Antibody Fv designs against the bacterial FAD assembly factor SdhE

SdhE (residues unprefixed): MSRFHNSYYKVLDLTDLKKKTLWQCRRGLWELDAILTPFVENHFQNLDINQQNLLIKLLSYEDIDIFDILVTKKQVDLDNEMTKLVNLILSKHLETTKESI

Starting Fv (heavy chain H:, light chain L:, each numbered sequentially): VH: EVQLLESGGGLVQPGGSLRLSCAASGFTVSDYYMSWVRQAPGKGLELVSDISKNPRSPATYYSDSVKDRFTISRDDSKNTLYLQMNSLRAEDTAVYYCTVNIDGYLAYWGQGTLVTVSS VL: DIQLTQSPSSLSASVGDRVTITCRASQSVDLVGLKSLHWYQQKPGKAPKLLIYRISILESGVPSRFSGSGSGTDFTLTISSLQPEDFATYYCQHSYLSIVTFGGGTKVEIK

Co-folded model of the target and the binder:
Amino acid sequence: MSRFHNSYYKVLDLTDLKKKTLWQCRRGLWELDAILTPFVENHFQNLDINQQNLLIKLLSYEDIDIFDILVTKKQVDLDNEMTKLVNLILSKHLETTKESI
Amino acid sequence: EVQLLESGGGLVQPGGSLRLSCAASGFTVSDYYMSWVRQAPGKGLELVSDISKNPRSPATYYSDSVKDRFTISRDDSKNTLYLQMNSLRAEDTAVYYCTVNIDGYLAYWGQGTLVTVSS
Amino acid sequence: DIQLTQSPSSLSASVGDRVTITCRASQSVDLVGLKSLHWYQQKPGKAPKLLIYRISILESGVPSRFSGSGSGTDFTLTISSLQPEDFATYYCQHSYLSIVTFGGGTKVEIK
């Protein structure tokens, strides 16, 4: 693969992937939008590819399942890498909440 | 400038129907959660219905008092929120407010439209 | 579902008085820092107006004599020095899973 093609495709793919991921943050529950949309807008570009793929996987879940992962924390059957991503999402959300004060 | 203008209220007999409209300007209705809130004369505020901002298949919510009788919808081409009210009862008599729901709080309110259900 | 109980339901006060209104939730409303407790002011014949959101943040244009505080289940709205334009009904509000819940309201009247 040419270096130019890889660099150009990688930049466009990341930009398009971020836009697609932001679209997926539009949920049926306001709590999910409030946590997920700022995270993707501000931090998606700082995730490695595995974390980006895990985030896209998380967004493929039903709203009530995502709610039980992020808000109520009733879901405990998460693998270690998904748990790390969830904790990162919540830590960034809590930083934003402190700055609002 | 954000504006919400409700219309379609009036006097109706029990069992009748009305459609409320909320014309919005200064923002795109489908980009926000929107709510209908009502207030019976001399009473407090009550949620009627919500619609989410998912443009393909928006989630809707109805309070138990209106479920199966009222339908919330929006028309993106007209930037307008609707409340279809069927099988109206005297207990539905209220001022109906259109609101913009931002992160769980109701940031903007219309002036309200009065619905009176009376025989 | 969460119930919000406001107290008092009404009060009489004079201009210059300090007024405190309480909102009590049947369960904690502070899930993961969402701070979903808000206050509205409604004058007779007018639509409600957002006053305070996320417990303590004043909406743009709201005078600094208004303040909100609280955590868990107990929340207060305080008016440090009541003005003539502050005679109104005040509502607290919470949201959870698309359900918007209001308190019963507190009417603040001229003594």
């Amino acid at each position: 693969m040419s270096r130019f093609h890889n660099s150009y495709y990688k930049v466009l793919d990341l930009t398009d992937l971020k836009k697609k991921t932001l679209w997926q943050c539009r949920r049926g529950l306001w709590e999910l939008d409030a946590i997920l949309t700022p995270f993707v807008e501000n931090h998606f570009q700082n995730l490695d590819i595995n974390q980006q793929n895990l985030l896209i996987k998380l967004l493929s879940y039903e709203d009530i399942d995502i709610f039980d992962i992020l808000v109520t924390k009733k879901q405990v059957d998460l693998d270690n890498e998904m748990t790390k991503l969830v904790n990162l999402i919540l830590s960034k959300h809590l930083e934003t909440t402190k700055e609002s004060i | 400038e954000v504006q919400l203008l409700e219309s379609g209220g009036g006097l109706v007999q029990p069992g009748g129907s009305l459609r409320l409209s909320c014309a919005a300007s200064g923002f795109t209705v489908s980009d926000y959660y929107m709510s209908w809130v009502r207030q019976a004369p001399g009473k407090g505020l009550e949620l009627v219905s919500d619609i989410s901002k998912n443009p393909r298949s928006p989630a809707t919510y109805y309070s138990d008092s209106v479920k199966d009788r009222f339908t919330i919808s929006r028309d993106d081409s007209k930037n307008t929120l609707y409340l279809q009210m069927n099988s109206l009862r005297a207990e539905d008599t209220a001022v109906y407010y259109c609101t913009v729901n931002i992160d769980g709080y109701l940031a903007y309110w219309g002036q309200g439209t009065l619905v009176t259900v009376s025989s | 579902d969460i119930q919000l109980t406001q107290s008092p339901s009404s009060l009489s006060a004079s201009v210059g008085d300090r007024v405190t209104i309480t909102c009590r939730a049947s369960q904690s409303v502070d899930l993961v820092g969402l701070k979903s407790l808000h206050w509205y002011q409604q004058k007779p014949g007018k639509a409600p107006k957002l006053l305070i959101y996320r417990i303590s943040i004043l909406e743009s244009g709201v005078p600094s004599r208004f303040s909100g505080s609280g955590s868990g289940t107990d929340f207060t709205l305080t008016i440090s020095s009541l003005q003539p334009e502050d005679f109104a009904t005040y509502y607290c509000q919470h949201s959870y899973l698309s359900i918007v819940t209001f308190g019963g309201g507190t009417k603040v009247e001229i003594k």

All structures and binding effects here are model predictions, not experimental measurements.

1. Threonine goes in place of L:Ser36, proline in place of L:Tyr96 and alanine in place of L:Ser98. The originals, respectively, touch Trp30, touch Phe67 and hydrogen-bond to the Gly28 backbone. Computed binding falls far below that of the starting Fv, which remains the baseline. No reliable pose emerges; proline may distort CDR-L3, and alanine lacks serine's hydrogen-bonding hydroxyl.

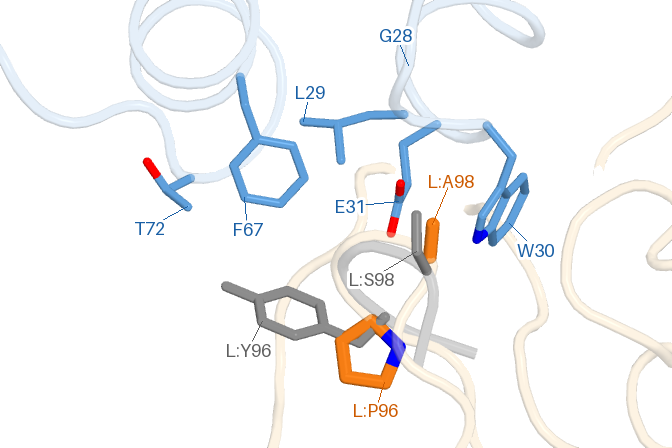
Alanine in place of L:Ser98 and proline in place of L:Tyr96, near Gly28 and Phe67, with old side chains gray, new ones orange and the target blue. The close-ups each come from a single predicted structure, whose polar contacts are dashed; the description keeps to bonds found in a majority of the models.

2. This design has tyrosine in place of H:Asp103 and alanine in place of L:Ser95, both neighbors of Trp30. Predicted binding is about the same, and the baseline stays. Both new residues touch Trp30, and tyrosine also reaches Asp33 and Ala34, without evident net benefit.

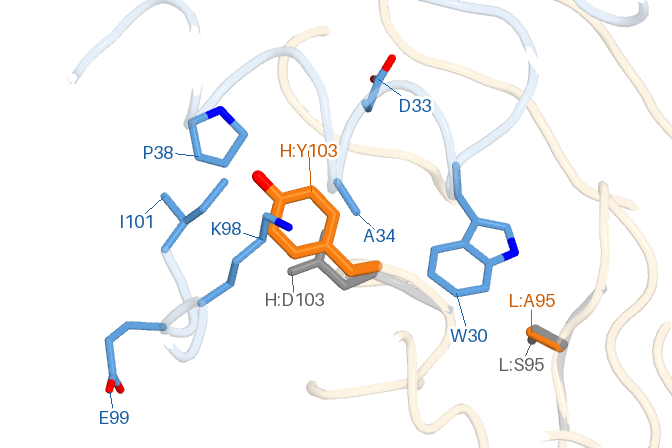
Tyrosine in place of H:Asp103 and alanine in place of L:Ser95, with Trp30, Asp33 and Ala34.

3. Phenylalanine goes in place of H:Tyr33 and threonine in place of L:Leu97. The tyrosine lies against Gly28, Leu29, Trp30 and Asp33 and hydrogen-bonds to the backbone of Arg27, Leu29 and Trp30; the leucine touches Leu29 and Phe67 and has a backbone hydrogen bond to Glu31. The result is a better predicted binder and becomes the baseline. Phenylalanine still covers Gly28 through Trp30 without those bonds, threonine keeps leucine's contacts and adds a backbone bond to Trp30, and H:Asp103 eases off Trp30. The tyrosine hydroxyl seems dispensable, though either replacement could supply the gain.

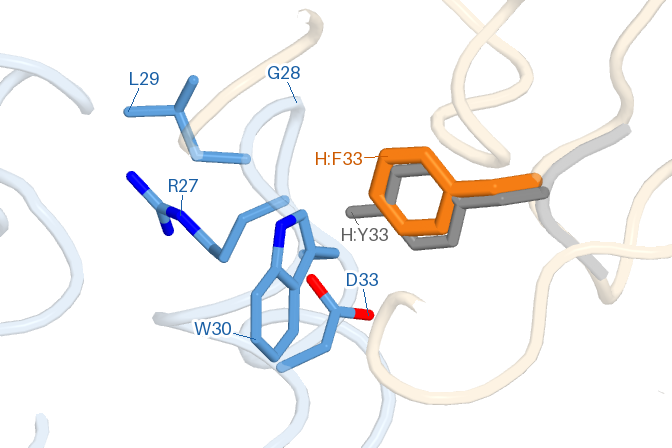
Phenylalanine in place of H:Tyr33, beside Gly28, Leu29 and Trp30.

4. The replacements are tyrosine in place of L:Val32, which contacts Val71 and His93; glutamate in place of L:Ser95, beside Trp30; and histidine in place of L:Thr97, against Leu29 and Phe67. By the model, this design is far less likely to bind. It has no dependable pose, perhaps because the larger side chains crowd the interface.

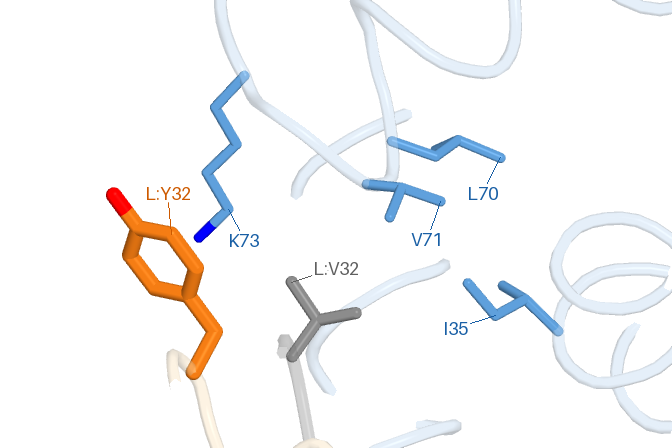
Tyrosine in place of L:Val32, overlaid on the earlier pose near Leu70 and Val71.

5. Arginine goes in place of H:Lys53, a CDR-H2 residue that touches Arg26 and forms a salt bridge with Asp33. Computed binding goes up, making this the baseline. Arginine keeps the bridge and adds a hydrogen bond to Thr37. Its broad guanidinium group probably gains enough to offset the nearby positive charge of Arg26 and a lost backbone bond between H:Ser30 and Arg26.

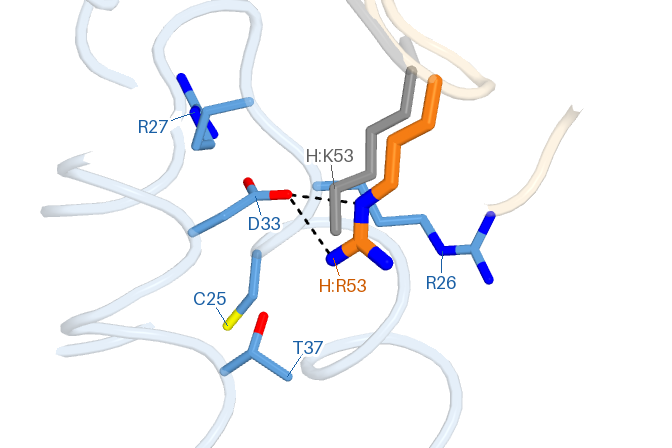
Arginine in place of H:Lys53, with Arg26, Asp33 and Thr37.

6. This design puts aspartate in place of L:Val32, lysine in place of L:Gly33 and serine in place of L:Thr97. Valine rests on Val71, glycine grazes His93, Leu94 and Thr97 of the target, and threonine meets Leu29 and Phe67. It is a far poorer predicted binder. The model cannot place it reliably; charge beside hydrophobic Val71 or bulk at the glycine position may be responsible.

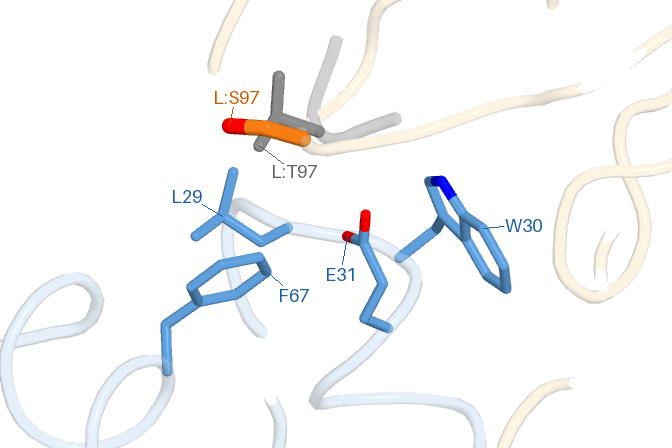
Serine in place of L:Thr97, near Leu29 and Phe67.

7. Glutamate goes in place of H:Asn54, which touches Trp23 and has a backbone bond to Arg26, and tyrosine in place of H:Asp103, which now only brushes Trp30 and Ala34. The pair is predicted to destabilize the complex. Glutamate keeps asparagine's contacts, tyrosine covers Trp30, Asp33 and Ala34, and L:Leu34 gains Ile35, so the contacts do not explain the decline.

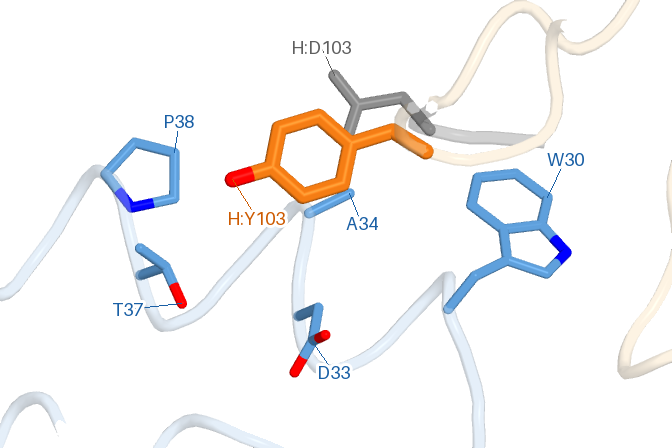
Tyrosine in place of H:Asp103, with Trp30, Asp33 and Ala34.

8. Tyrosine in place of H:Asp103 now comes with phenylalanine in place of both L:Leu34 and L:Tyr96. The aspartate skims Trp30 and Ala34, the leucine touches Trp30 and Glu31, and L:Tyr96 meets Phe67. The design is more likely to bind, by the model, and becomes the baseline. H:Tyr103 covers Trp30, Asp33 and Ala34, this time hydrogen-bonding to Asp33. L:Phe34 adds Ala34, Ile35 and His93 to leucine's contacts, and L:Phe96 stays on Phe67, while H:Phe33 loses Gly28 and L:Ser36 loses Trp30. Fuller aromatic coverage of the Trp30 helix plausibly helps, but no replacement is isolated.

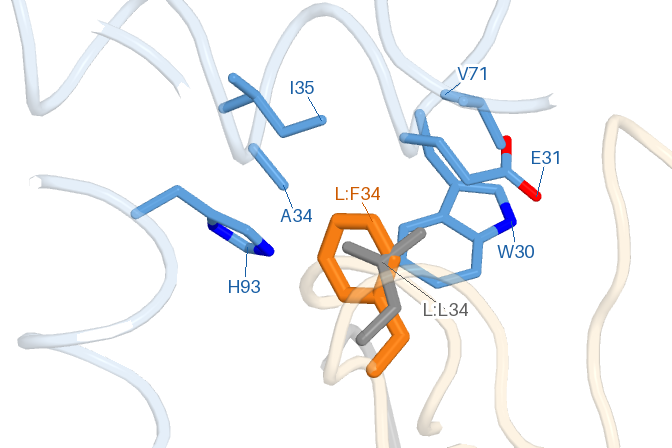
Phenylalanine in place of L:Leu34, among Trp30, Ala34, Ile35 and His93.

9. Leucine goes in place of H:Phe33, phenylalanine in place of H:Tyr103 and valine in place of L:Phe34. All the original rings touch Trp30, and the tyrosine also bonds to Asp33. Computed binding drops sharply. No trustworthy pose results; smaller side chains probably leave gaps around Trp30, and phenylalanine lacks the hydroxyl for Asp33.

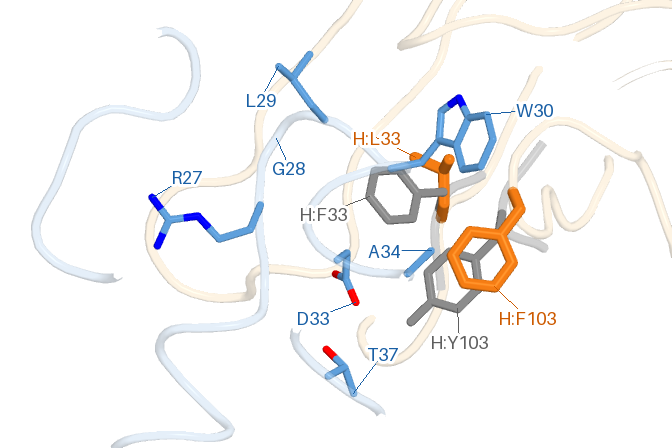
Phenylalanine in place of H:Tyr103 and leucine in place of H:Phe33, overlaid on the earlier pose near Trp30 and Asp33.

10. Starting residues return: aspartate in place of H:Tyr103, which covers Trp30, Asp33 and Ala34, with tyrosine in place of L:Phe96 and leucine in place of L:Thr97, both on Phe67. This is a poorer predicted binder. Aspartate hardly reaches the target, and the light-chain pair keeps Phe67 but loses the backbone bond to Trp30. Either loss could matter, as could a negative charge near Asp33.

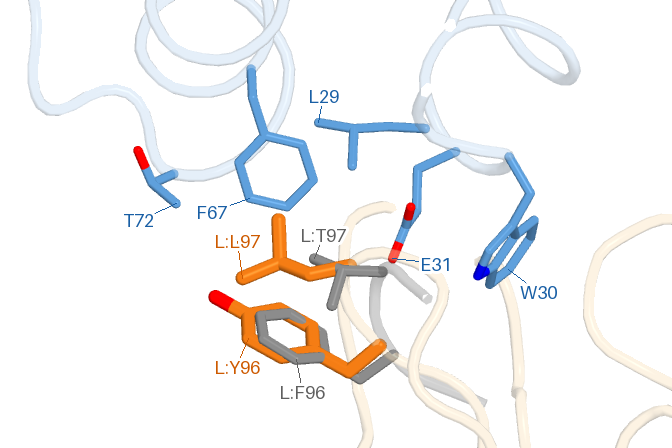
Leucine in place of L:Thr97 and tyrosine in place of L:Phe96, with Leu29, Trp30 and Phe67.

11. The design has glutamine in place of H:Ser52, which sits against Gly28, and tryptophan in place of H:Tyr103, on Trp30, Asp33 and Ala34. The replacements are predicted to destabilize the complex greatly. Yet glutamine bonds to the Arg26 and Arg27 backbone, and tryptophan keeps tyrosine's contacts while reaching Thr37 and Pro38. H:Phe33 loses Leu29 and H:Ala59 loses Gly28, suggesting that the added bulk displaces neighbors.

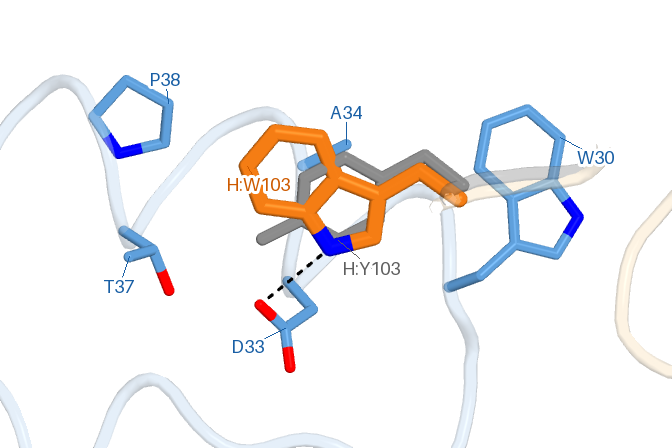
Tryptophan in place of H:Tyr103, with Trp30, Asp33, Thr37 and Pro38.

12. Tyrosine goes in place of H:Arg53, the partner of Asp33 and Thr37, and isoleucine in place of L:Phe96, on Phe67. Binding becomes much less likely, by the model. Tyrosine hydrogen-bonds to Asp33, but the salt bridge and Thr37 bond are gone, and isoleucine only grazes Phe67. Both lost charge pairing and weaker ring contact may contribute.

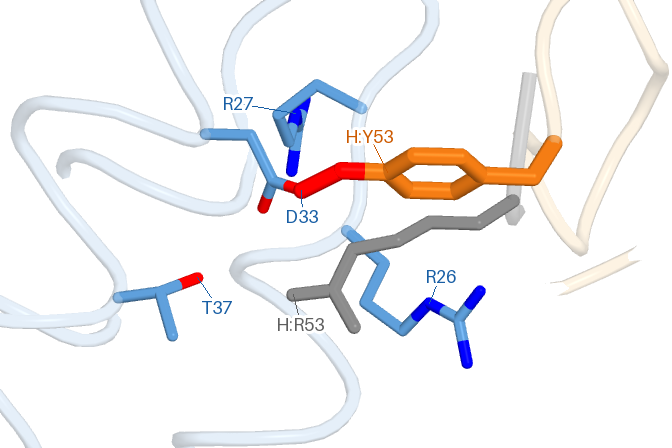
Tyrosine in place of H:Arg53, with Arg26, Asp33 and Thr37.

13. The sole replacement is alanine in place of L:Ser95, beside Trp30. Computed binding is essentially unchanged, and the baseline keeps serine. Alanine also touches Trp30, so the hydroxyl appears to add little.

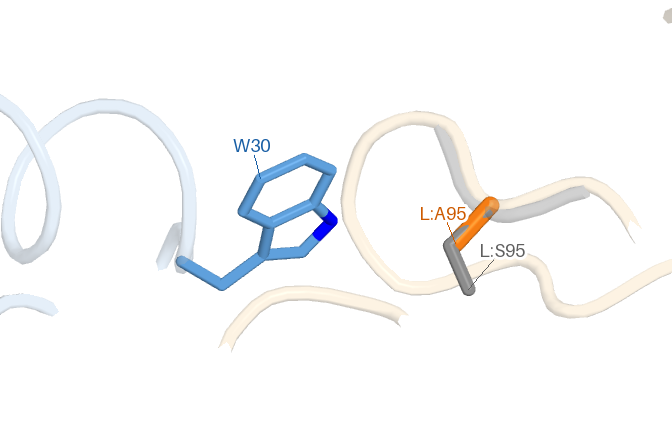
Alanine in place of L:Ser95, beside Trp30.

14. Alanine goes in place of H:Tyr103, on Trp30, Asp33 and Ala34; tyrosine in place of L:Leu31, on Val71; and phenylalanine in place of L:Ile57, on Ser100. The model rates the design less likely to bind. Alanine retains only Trp30, while L:Tyr31 adds Trp30 and a hydrogen bond to Glu31, and L:Phe57 keeps Ser100. Removing the CDR-H3 ring may cost more than these additions return.

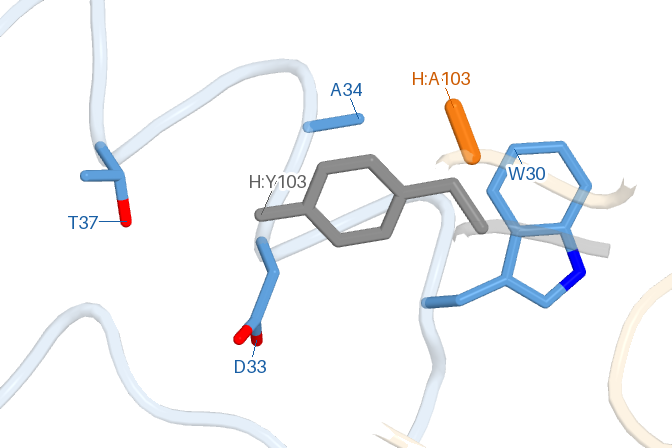
Alanine in place of H:Tyr103, with Trp30, Asp33 and Ala34.

15. This design has asparagine in place of H:Asp31, the CDR-H1 residue salt-bridged to Arg26. Computed binding goes down. The bridge becomes a hydrogen bond and the pose shifts, gaining contacts at Trp30 and Val71 but losing others at Gly28 and Leu29. Since the side chains are similar in size, the negative charge likely matters.

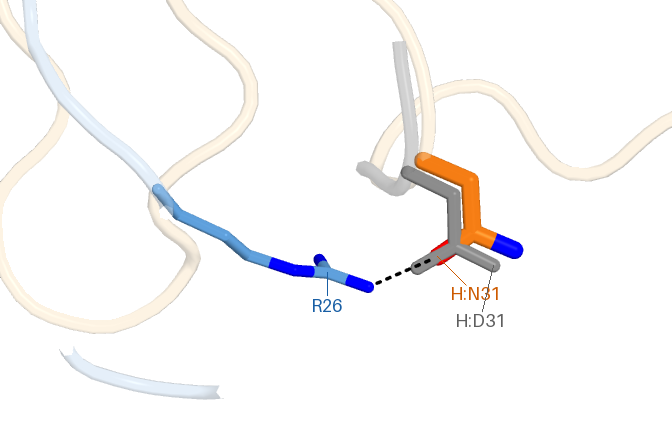
Asparagine in place of H:Asp31, beside Arg26.

16. Threonine goes in place of L:Ile57, which touches Ser100 from CDR-L2. The replacement is predicted to destabilize the complex. Threonine merely brushes Glu99, and the pose shifts, with new contacts at Trp30 but H:Phe33 leaving Leu29, H:Ser52 leaving Gly28 and L:Leu31 leaving Val71. A larger nonpolar side chain may steady this edge of the interface.

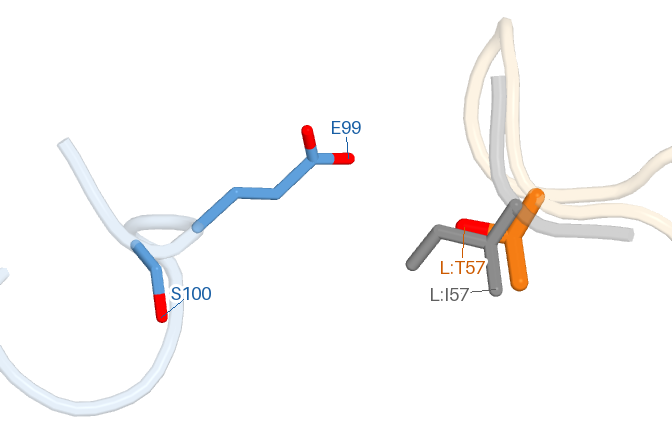
Threonine in place of L:Ile57, near Glu99 and Ser100.

17. CDR-H2 receives glutamate in place of both H:Ser52 and H:Arg53, and tryptophan in place of H:Asn54. Serine touches Gly28, arginine bonds to Asp33 and Thr37, and asparagine lightly contacts Arg26. A much poorer predicted binder results. It finds no convincing pose, possibly because the acids repel Asp33 and the extra bulk crowds the loop.

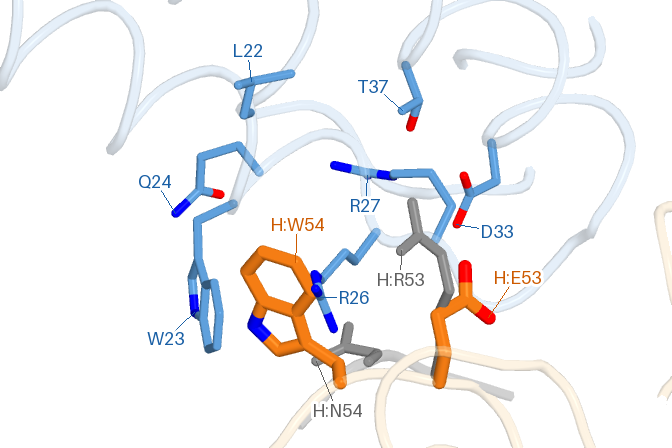
Glutamate in place of H:Arg53 and tryptophan in place of H:Asn54, overlaid on the earlier pose near Trp23, Arg26 and Asp33.

Design 8, which also carries the replacements of designs 3 and 5, is the best overall. It is a far better predicted binder than the starting Fv, with a confidently modelled interface.

Its sequence: VH: EVQLLESGGGLVQPGGSLRLSCAASGFTVSDYFMSWVRQAPGKGLELVSDISRNPRSPATYYSDSVKDRFTISRDDSKNTLYLQMNSLRAEDTAVYYCTVNIYGYLAYWGQGTLVTVSS VL: DIQLTQSPSSLSASVGDRVTITCRASQSVDLVGFKSLHWYQQKPGKAPKLLIYRISILESGVPSRFSGSGSGTDFTLTISSLQPEDFATYYCQHSFTSIVTFGGGTKVEIK

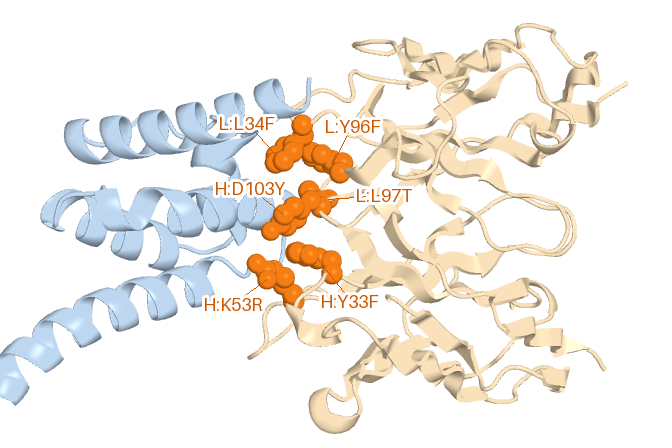
The final complex, with SdhE pale blue, the Fv pale orange and side chains that differ from the start as orange spheres.

The predictions favor aromatic rings around Trp30 and its helix: H:Phe33, H:Tyr103 and L:Phe34, although each is tested only alongside other replacements. Single replacements support an acid at H:31 for Arg26, arginine at H:53 for Asp33 and Thr37, and isoleucine over threonine at L:57 for Ser100. L:Phe96 and L:Thr97 cover Phe67, nonpolar L:Leu31 and L:Val32 cover Val71, and L:95 accepts serine or alanine.

The predictions disfavor removing either salt bridge, along with combinations that shrink the rings around Trp30, enlarge H:Ser52 beside Gly28, or bring charge or proline into the contacting parts of CDR-L1 and CDR-L3. Extra contacts alone do not ensure better computed binding.